Client: Which surface of the pentapeptide repeat-containing protein from Verrucomicrobiaceae does this 87-residue minibinder cover? These are the two chains.
Target: MADVPANGSLQTSETFRENWSDRTVGRVEFCGCEFRNCTFERTVFSDCSFEDCLFDTCDLTLAGIVGSSFSSVTFRNCKLHGIAWHKVGFSFDASFLDSQLDYSSFFGMKLNKIRFTGSRLKEVTFVDAVAREADFSRCEFKDTVFLQTDLSRADFTGARNYAIDVRENQVKGAKFDLPEAVSLLSSFGIRIV
Starting binder: GEGEITEVEVEVSEEIVKEVMDGEDDEERKKRFAIQTDKGDYLVLVVRDKDDKNKINVKLFNDDGRKLKKKLVEADGKPITVTFYVN

Computed backbone of the complex, before any changes:
């Protein structure tokens, strides 16, 4: 069982291959760090700062991120189930590439130009969010909610199983491809057979 | 316990009703806030209805941001109280 970084410490340019499941990591600054094949199930990152970090092939299922900030962070090939992203602190600048975000929330967040490229989004909520120019290309959706969300110029090419009510969300300039885009007509009560 | 019904009462103040109803654009026509109860914490989104300008949608979510319930109510300038029944 590996020790977590000390509270209040600064970790610079480190590569972590750790299992911090069920542990709390408090007030740690991570700068230029890589997390590779880490297991962070139910890890609580409390008031941490991540700057220029890469999470590659990590499991963050049910991780807590309360008060933590993210700047130029990439999650690649990660399992990120059940995370309430709206509980971040002062800044959120992250990309999710080929990752699984099932049961996560982006309630009320500013997510302009965020990338979810190739990710699985099952039962995710985007409510009262601003996601202009967001990249949802090749995403696999299932029961994900978009409500009162600005998706102007967002990219849904190659995405499947999205359900977007165009009367409840802003979709001006967003990209959709056929045949999946036909689902948008359901916004008007039309039955497509 | 399966099927336990929790009653959640949401109060929307006169000020919020007025701000949402008087809003000039989509951002001004909605407000969000949190409520804390002895049965749990919830997030609330209040939005002026797109189809009926005299009505407000009150939407309730649990603390993790997942939608629970909604109600469409008449907005006559008075405070609004909405009761939700959730599992």
């Amino acid at each position: 069982m590996a020790d977590v970084p000390a509270n209040g410490s600064l970790q610079t340019s480190e590569t972590f291959r750790e299992n911090w499941s069920d542990r709390t990591v408090g007030r740690v600054e991570f700068c230029g760090c890589e997390f590779r094949n880490c297991t962070f199930e139910r890890t609580v990152f409390s008031d941490c700062s991540f700057e220029d970090c890469l999470f590659d092939t990590c499991d963050l299922t049910l991780a807590g991120i309360v008060g933590s900030s993210f700047s130029s962070v990439t999650f690649r090939n990660c399992k990120l189930h059940g995370i309430a992203w709206h509980k971040v602190g002062f800044s959120f600048d992250a990309s999710f590439l080929d990752s699984q975000l099932d049961y996560s929330s982006f309630f009320g967040m500013k997510l302009n130009k965020i990338r979810f490229t190739g990710s699985r989004l099952k039962e995710v909520t985007f409510v009262d969010a601003v996601a202009r120019e967001a990249d949802f290309s090749r995403c696999e959706f299932k029961d994900t909610v978009f409500l009162q969300t600005d998706l102007s110029r967002a990219d849904f090419t190659g995405a499947r199983n999205y359900a977007i009510d165009v009367r409840e969300n802003q979709v001006k300039g967003a990209k959709f491809d056929l045949p999946e885009a036909v689902s948008l007509l359901s916004s008007f009560g039309i039955r497509i057979v | 316990g399966e099927g336990e019904i929790t009653e959640v009462e949401v109060e929307v103040s006169e000020e919020i009703v007025k701000e949402v109803m008087d809003g000039e654009d989509d951002e001004e026509r909605k407000k969000r806030f949190a409520i804390q109860t002895d049965k749990g914490d919830y997030l609330v989104l209040v939005v002026r209805d797109k189809d009926d300008k005299n009505k407000i949608n009150v939407k309730l979510f649990n603390d993790d941001g997942r939608k629970l319930k909604k109600k469409l109510v008449e907005a006559d300038g008075k405070p609004i109280t909405v009761t939700f029944y959730v599992n």

Consultant: It covers a patch where strands meet loops. The strands offer Thr125, Val127, Val145 and Leu147; the loops include His86, Lys87, Phe107, Asp128, Gln148, Asp150, Arg167 and Glu168. So greasy side chains lie beside both positive and negative charges. The structures and binding effects here are all calculated; none has been measured. For the starting binder, the predictions settle on no position against the target, so its contacts can't be read.

Client: That starting binder is the baseline, then. I'd be much obliged if you could tell me whether p.Asn62Ser, in a loop, improves its affinity for the target.

Consultant: No, predicted affinity drops. Neither Asn62 nor Ser62 has a reliable position at the target, so the contacts don't explain the drop. The baseline stays as it is.

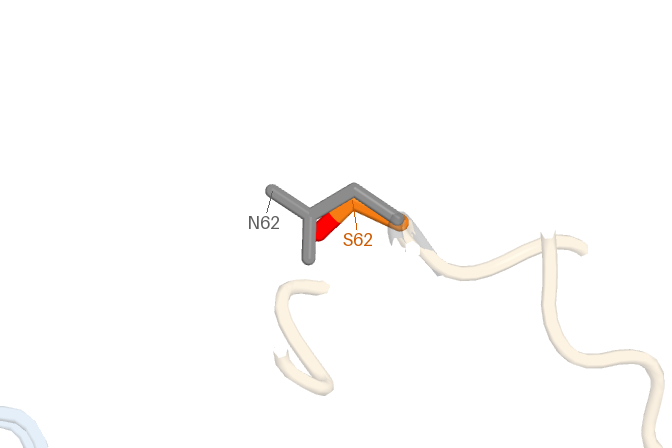
Close-up of p.Asn62Ser, with the old side chain in gray and the new one in orange; no target residue, which would be blue, is close enough to be drawn. Only one of the repeated predictions is pictured each time, with dashes for its possible hydrogen bonds; the text counts only contacts that most of the models share.

Client: Next step, in another loop: would the p.Gly65His variant bind the target less well than the baseline?

Consultant: Yes, less well, by prediction. His65 adds a bulky ring where glycine has no side chain, but neither version is placed with confidence, so I can't tie the loss to a contact. The baseline is unchanged.

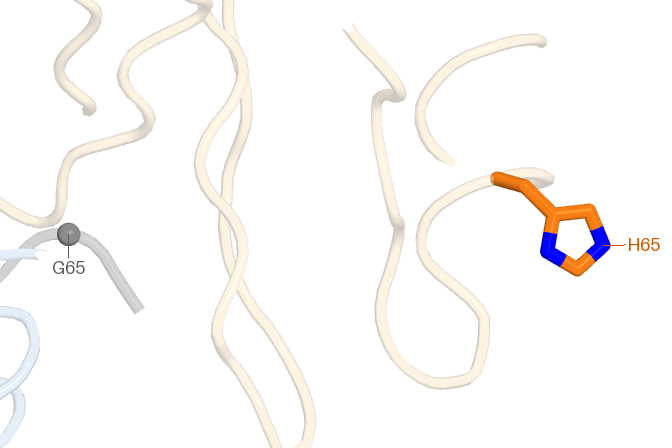
Close-up of p.Gly65His, with the old binder laid onto the new pose and no target residue close enough to be drawn.

Client: Now a pair: p.Leu45Met on strand 3 and p.Arg66Ala in a loop. Would this variant bind better or worse than the baseline?

Consultant: Worse than the baseline, the predictions say. Ala66 gives up a long, positive side chain, while Met45 stays greasy. With no dependable contacts before or after, neither mutation can be singled out. Both are dropped.

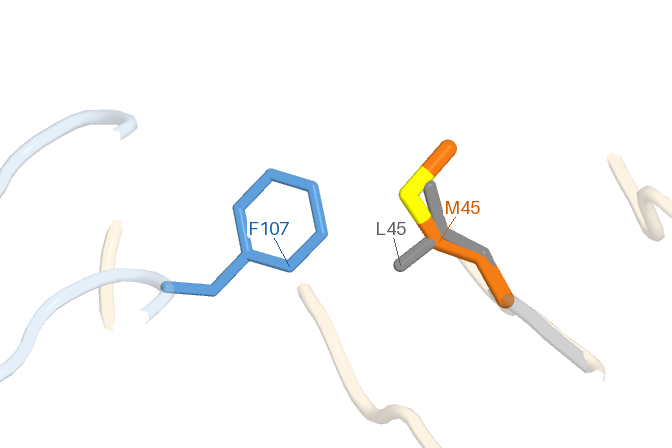
Close-up of p.Leu45Met, with the old binder laid onto the new pose and target Phe107 drawn.

Client: True or false: p.Asp26Phe, in a loop, together with p.Gln36Lys, on strand 2, makes the binder a weaker binder of the target.

Consultant: False; it is predicted to become a far stronger one. The binder now has a defined position, with Phe26 lying against target Gln148, Thr149, Asp150, Asn169 and Gln170. Lys36 makes no steady contact. Phe26 probably helps by offering a broad greasy surface in place of a negative charge near Asp150, though the two mutations were not separated. Both carry forward into the baseline.

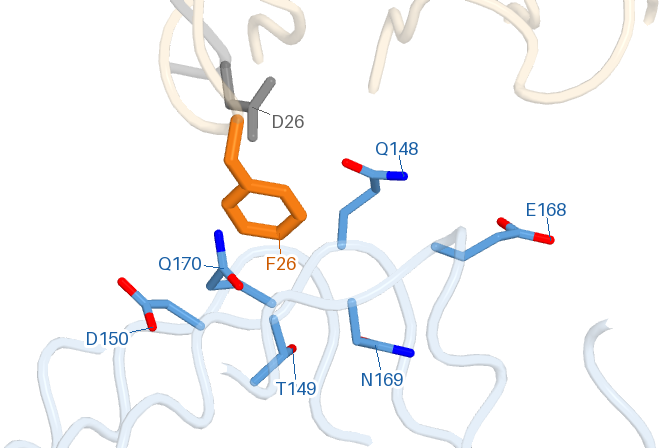
Close-up of p.Asp26Phe, with target Gln148, Thr149, Asp150, Glu168, Asn169 and Gln170 drawn.

Client: From that new baseline, I'd be much obliged if you could tell me whether p.Leu43Met, on strand 3, with p.Gly65His improves affinity.

Consultant: No, predicted affinity drops sharply. In the baseline, Leu43 rests against target Phe107, and Gly65 only grazes His86, Ser105, Phe107 and Thr125. With both mutations the binder loses its defined position. A histidine side chain may be too bulky beside those residues, but the pair can't be untangled. The baseline stays.

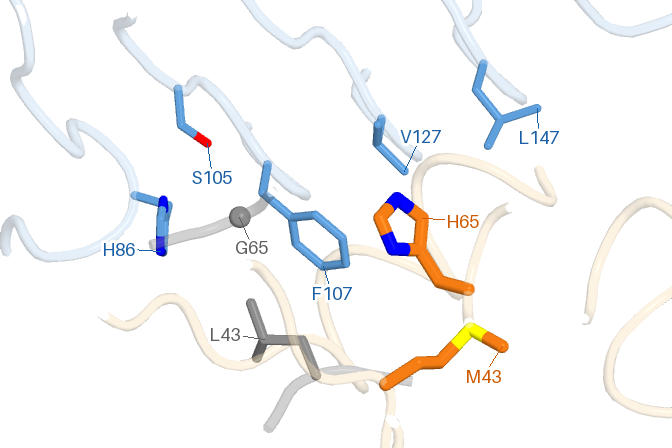
Close-up of p.Gly65His and p.Leu43Met, laid onto the earlier pose, with target His86, Ser105, Phe107, Val127 and Leu147 drawn.

Client: Would the p.Lys30Gln plus p.Leu45Met variant, on strands 2 and 3, bind less well than the baseline?

Consultant: Yes, far less well, by prediction. Lys30 forms a salt bridge with target Asp128, and its side chain hydrogen-bonds to the backbone of Gln148. Leu45 packs against the same two residues. The variant has no reliable position. Gln30 carries no charge to pair with Asp128, a likely part of the loss, but Met45 may share the blame. Neither is kept.

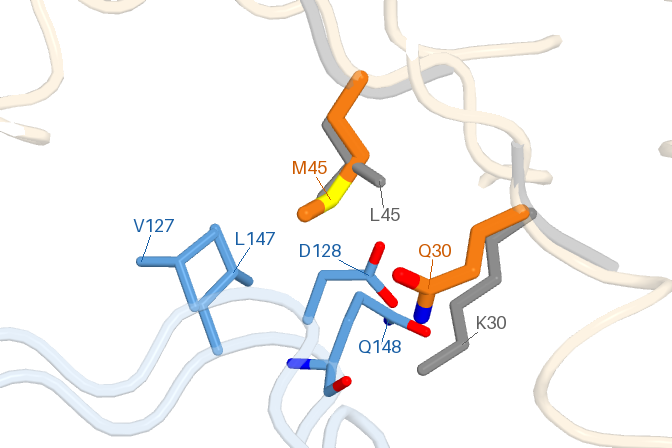
Close-up of p.Leu45Met and p.Lys30Gln, laid onto the earlier pose, with target Val127, Asp128, Leu147 and Gln148 drawn.

Client: Turning to strand 4, would p.Lys59Arg with p.Phe61Trp bind better or worse than the baseline?

Consultant: Much worse than the baseline, as predicted. Lys59 lies along target Leu147 and bridges to Glu168, while Phe61 packs on Phe107 and Val127. Those contacts can no longer be placed. Arg59 keeps the positive charge, so the larger Trp61 may be the poorer fit, but the step doesn't prove it. The baseline holds.

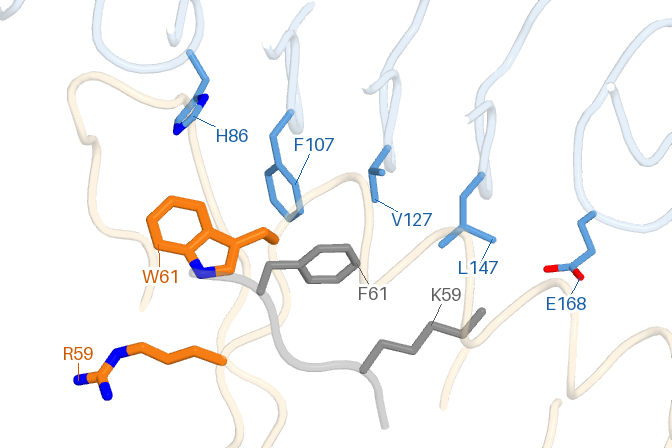
Close-up of p.Phe61Trp and p.Lys59Arg, laid onto the earlier pose, with target His86, Phe107, Val127, Leu147 and Glu168 drawn.

Client: True or false: p.Lys50Arg, in a loop, makes the binder a weaker binder of the target.

Consultant: False; its predicted binding barely shifts. Lys50 bridges to target Glu168 despite sitting near the like-charged Arg167. Arg50 stays near Arg167 but loses that bridge, and the binder's Asp51 loses its own bridge to Arg167. Perhaps these salt bridges add little here. The mutation is not carried forward.

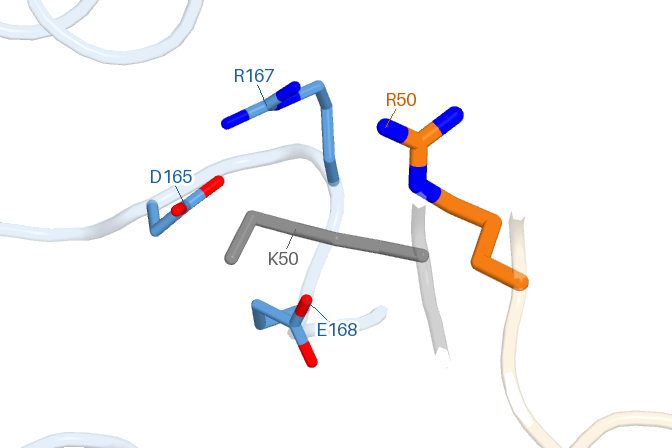
Close-up of p.Lys50Arg, with target Asp165, Arg167 and Glu168 drawn.

Client: I'd be much obliged if you could tell me whether p.Phe26Asp, together with p.Leu45Met, improves affinity.

Consultant: No, predicted affinity falls heavily. Phe26's contacts with Gln148, Thr149, Asp150, Asn169 and Gln170 go, as do Leu45's with Asp128 and Gln148, and no settled position remains. Asp26 would return a negative charge near Asp150, a plausible cause, though Met45 came with it. The baseline stays.

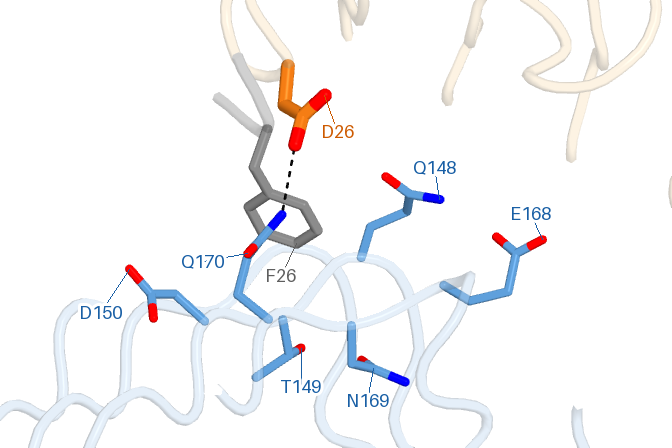
Close-up of p.Phe26Asp, with target Gln148, Thr149, Asp150, Glu168, Asn169 and Gln170 drawn.

Client: Would p.Phe26Ser with p.Arg66Lys, both in loops, bind less well than the baseline?

Consultant: Yes, far less well, on the computed ranking. Besides Phe26's packing, the baseline has Arg66's side chain hydrogen-bonding to the backbone of target Tyr103 and Glu123. The variant can't be placed reliably. Ser26 is probably too small to cover what Phe26 covers; how much Lys66 matters is unclear. Both are set aside.

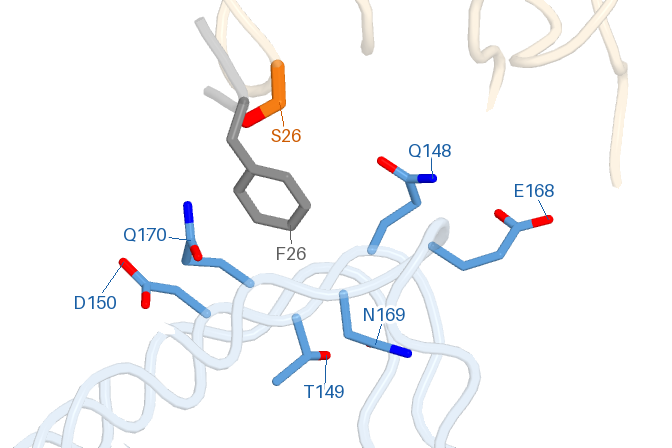
Close-up of p.Phe26Ser, with target Gln148, Thr149, Asp150, Glu168, Asn169 and Gln170 drawn.

Client: Back to strand 4, with one mutation: would p.Lys59Tyr bind better or worse than the baseline?

Consultant: Better than the baseline, by prediction. Tyr59 gives up the salt bridge to target Glu168 but still packs on Leu147. Its aromatic ring likely suits that greasy neighbour better than a charged chain does. Tyr59 joins the baseline.

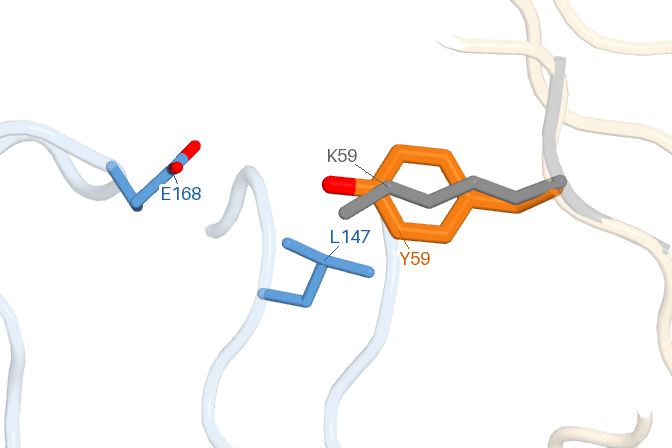
Close-up of p.Lys59Tyr, with target Leu147 and Glu168 drawn.

Client: True or false: p.Arg48Lys, on strand 3, with p.Phe61Leu, on strand 4, makes the binder a weaker binder of the target.

Consultant: False, it is predicted to become a stronger binder. Leu61 still packs on target Phe107 and Val127, and residue 48 has no steady contact either way. Nearby, Leu43 gains packing on His86, and Gly65's backbone gains hydrogen bonds to Ser105 and Thr125. The smaller Leu61 may let the binder settle closer, though the two mutations came together. Both enter the baseline.

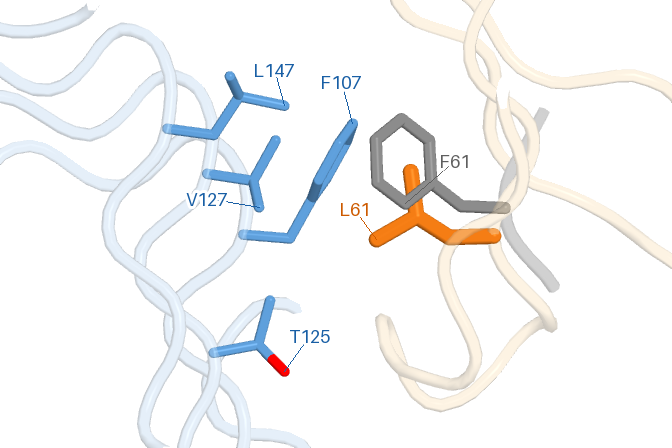
Close-up of p.Phe61Leu, with target Phe107, Thr125, Val127 and Leu147 drawn.

Client: I'd be much obliged if you could tell me whether p.Phe26His with p.Gly65Glu improves affinity over this baseline.

Consultant: No, predicted affinity drops sharply. Phe26's packing and Gly65's backbone hydrogen bonds both disappear along with the defined position. His26 keeps a ring, but a smaller and more polar one, which may cover the patch less well. Glu65 could equally be at fault. The baseline remains.

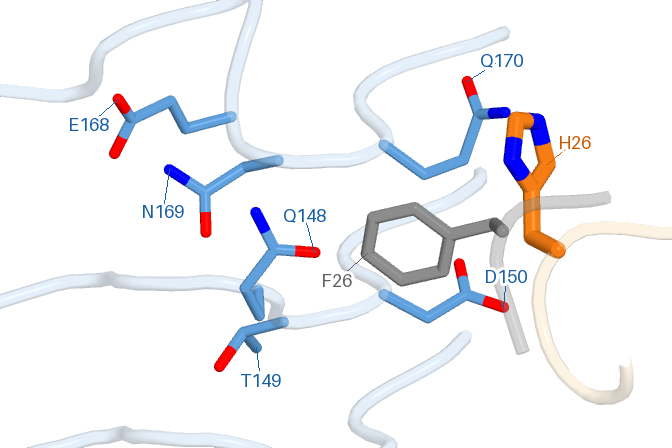
Close-up of p.Phe26His, with target Gln148, Thr149, Asp150, Glu168, Asn169 and Gln170 drawn.

Client: Would p.Lys30Asn with p.Val47Gln, on strands 2 and 3, bind less well than the baseline?

Consultant: Yes, far less well, the predictions indicate. Lys30's bridge to target Asp128 and hydrogen bond to Gln148's backbone are gone, as is Val47's packing on Gln148. Asn30 is shorter and uncharged, so it can't replace that bridge; Gln47's share is unknown. Neither carries forward.

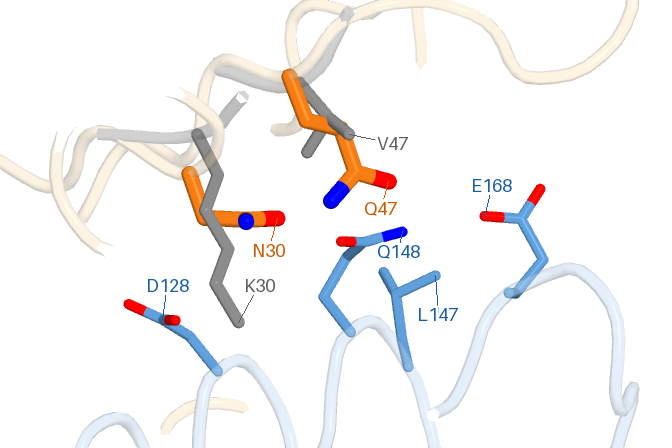
Close-up of p.Lys30Asn and p.Val47Gln, laid onto the earlier pose, with target Asp128, Leu147, Gln148 and Glu168 drawn.

Client: And p.Gly65Glu with p.Leu68Asp, both in loops: better or worse than the baseline?

Consultant: Much worse than the baseline, by prediction. Gly65's backbone bonds to Ser105 and Thr125 vanish, and so does Leu68's packing on target Leu147. A charged Asp68 is a poor match for greasy Leu147, a likely contributor, but Glu65 clouds the verdict. The baseline stands.

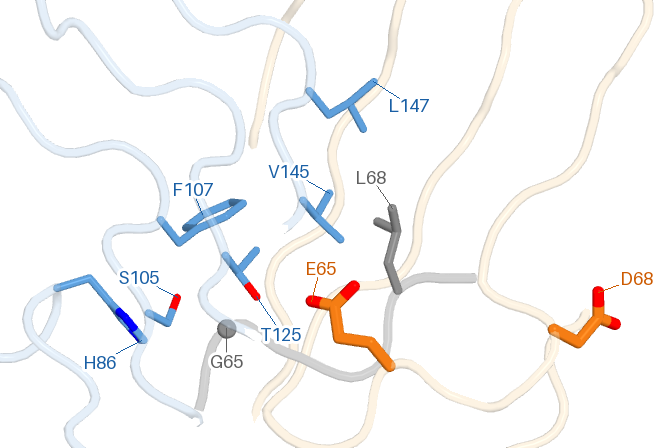
Close-up of p.Gly65Glu and p.Leu68Asp, laid onto the earlier pose, with target His86, Ser105, Phe107, Thr125, Val145 and Leu147 drawn.

Client: True or false: p.Phe26Asp with p.Leu61Phe makes the binder a weaker binder of the target.

Consultant: True, it is predicted to become far weaker. This time a position survives, but Asp26 touches nothing steadily. Phe61 still packs on target Phe107 and Val127, so losing Phe26's greasy cover looks the likelier cause. Gly65's bond to Ser105 and Arg66's to Tyr103 also go, while Arg32 gains packing on Asp128. The baseline is unchanged.

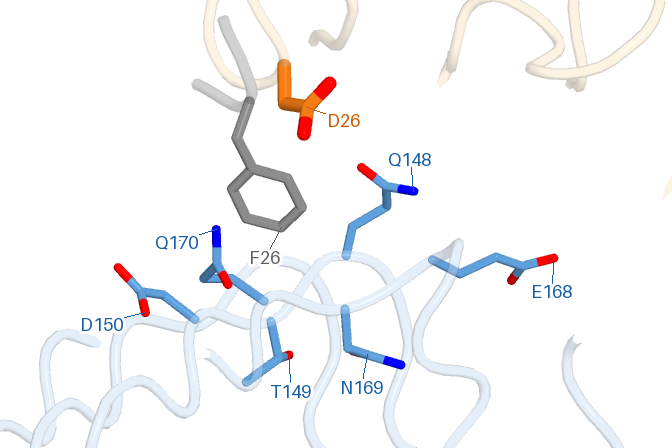
Close-up of p.Phe26Asp, with target Gln148, Thr149, Asp150, Glu168, Asn169 and Gln170 drawn.

Client: So which design ends up best?

Consultant: The baseline carrying p.Asp26Phe, p.Gln36Lys, p.Arg48Lys, p.Lys59Tyr and p.Phe61Leu, predicted to bind far better than the start.
Best binder: GEGEITEVEVEVSEEIVKEVMDGEDFEERKKRFAIKTDKGDYLVLVVKDKDDKNKINVYLLNDDGRKLKKKLVEADGKPITVTFYVN

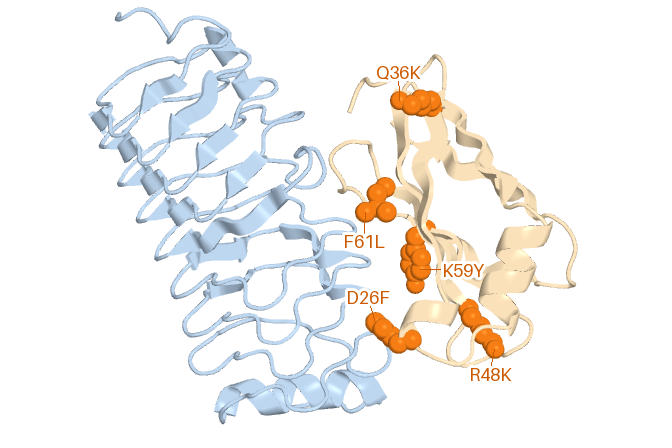
The whole final complex, with the target in pale blue, the binder in pale orange and the side chains that differ from the start as orange spheres.

Client: What does this target want from a binder?

Consultant: The predictions favor a large, greasy aromatic at position 26, over target Gln148 to Asp150 and Asn169 to Gln170. Asp, Ser and His there all fared far worse, though always alongside another mutation. Position 59 favors Tyr against Leu147, the one gain isolated by a single mutation. Position 61 wants a greasy side chain against Phe107 and Val127; Leu looks preferable to Phe, and Trp is risky, but none was tested alone.

Keep Lys30 for Asp128, and Leu43, Leu45, Val47 and Leu68 for packing; changes there failed, always in company. Keep Gly65, whose backbone meets Ser105 and Thr125, and Arg66, which reaches Tyr103 and Glu123. Arg32, with its bridge to Asp128, and Asp63 and Asp64, with theirs to Lys87, look useful but were never varied. Position 50 seems to accept Lys or Arg. Above all, avoid putting a negative charge at 26, removing the positive one at 30, or adding a side chain at 65.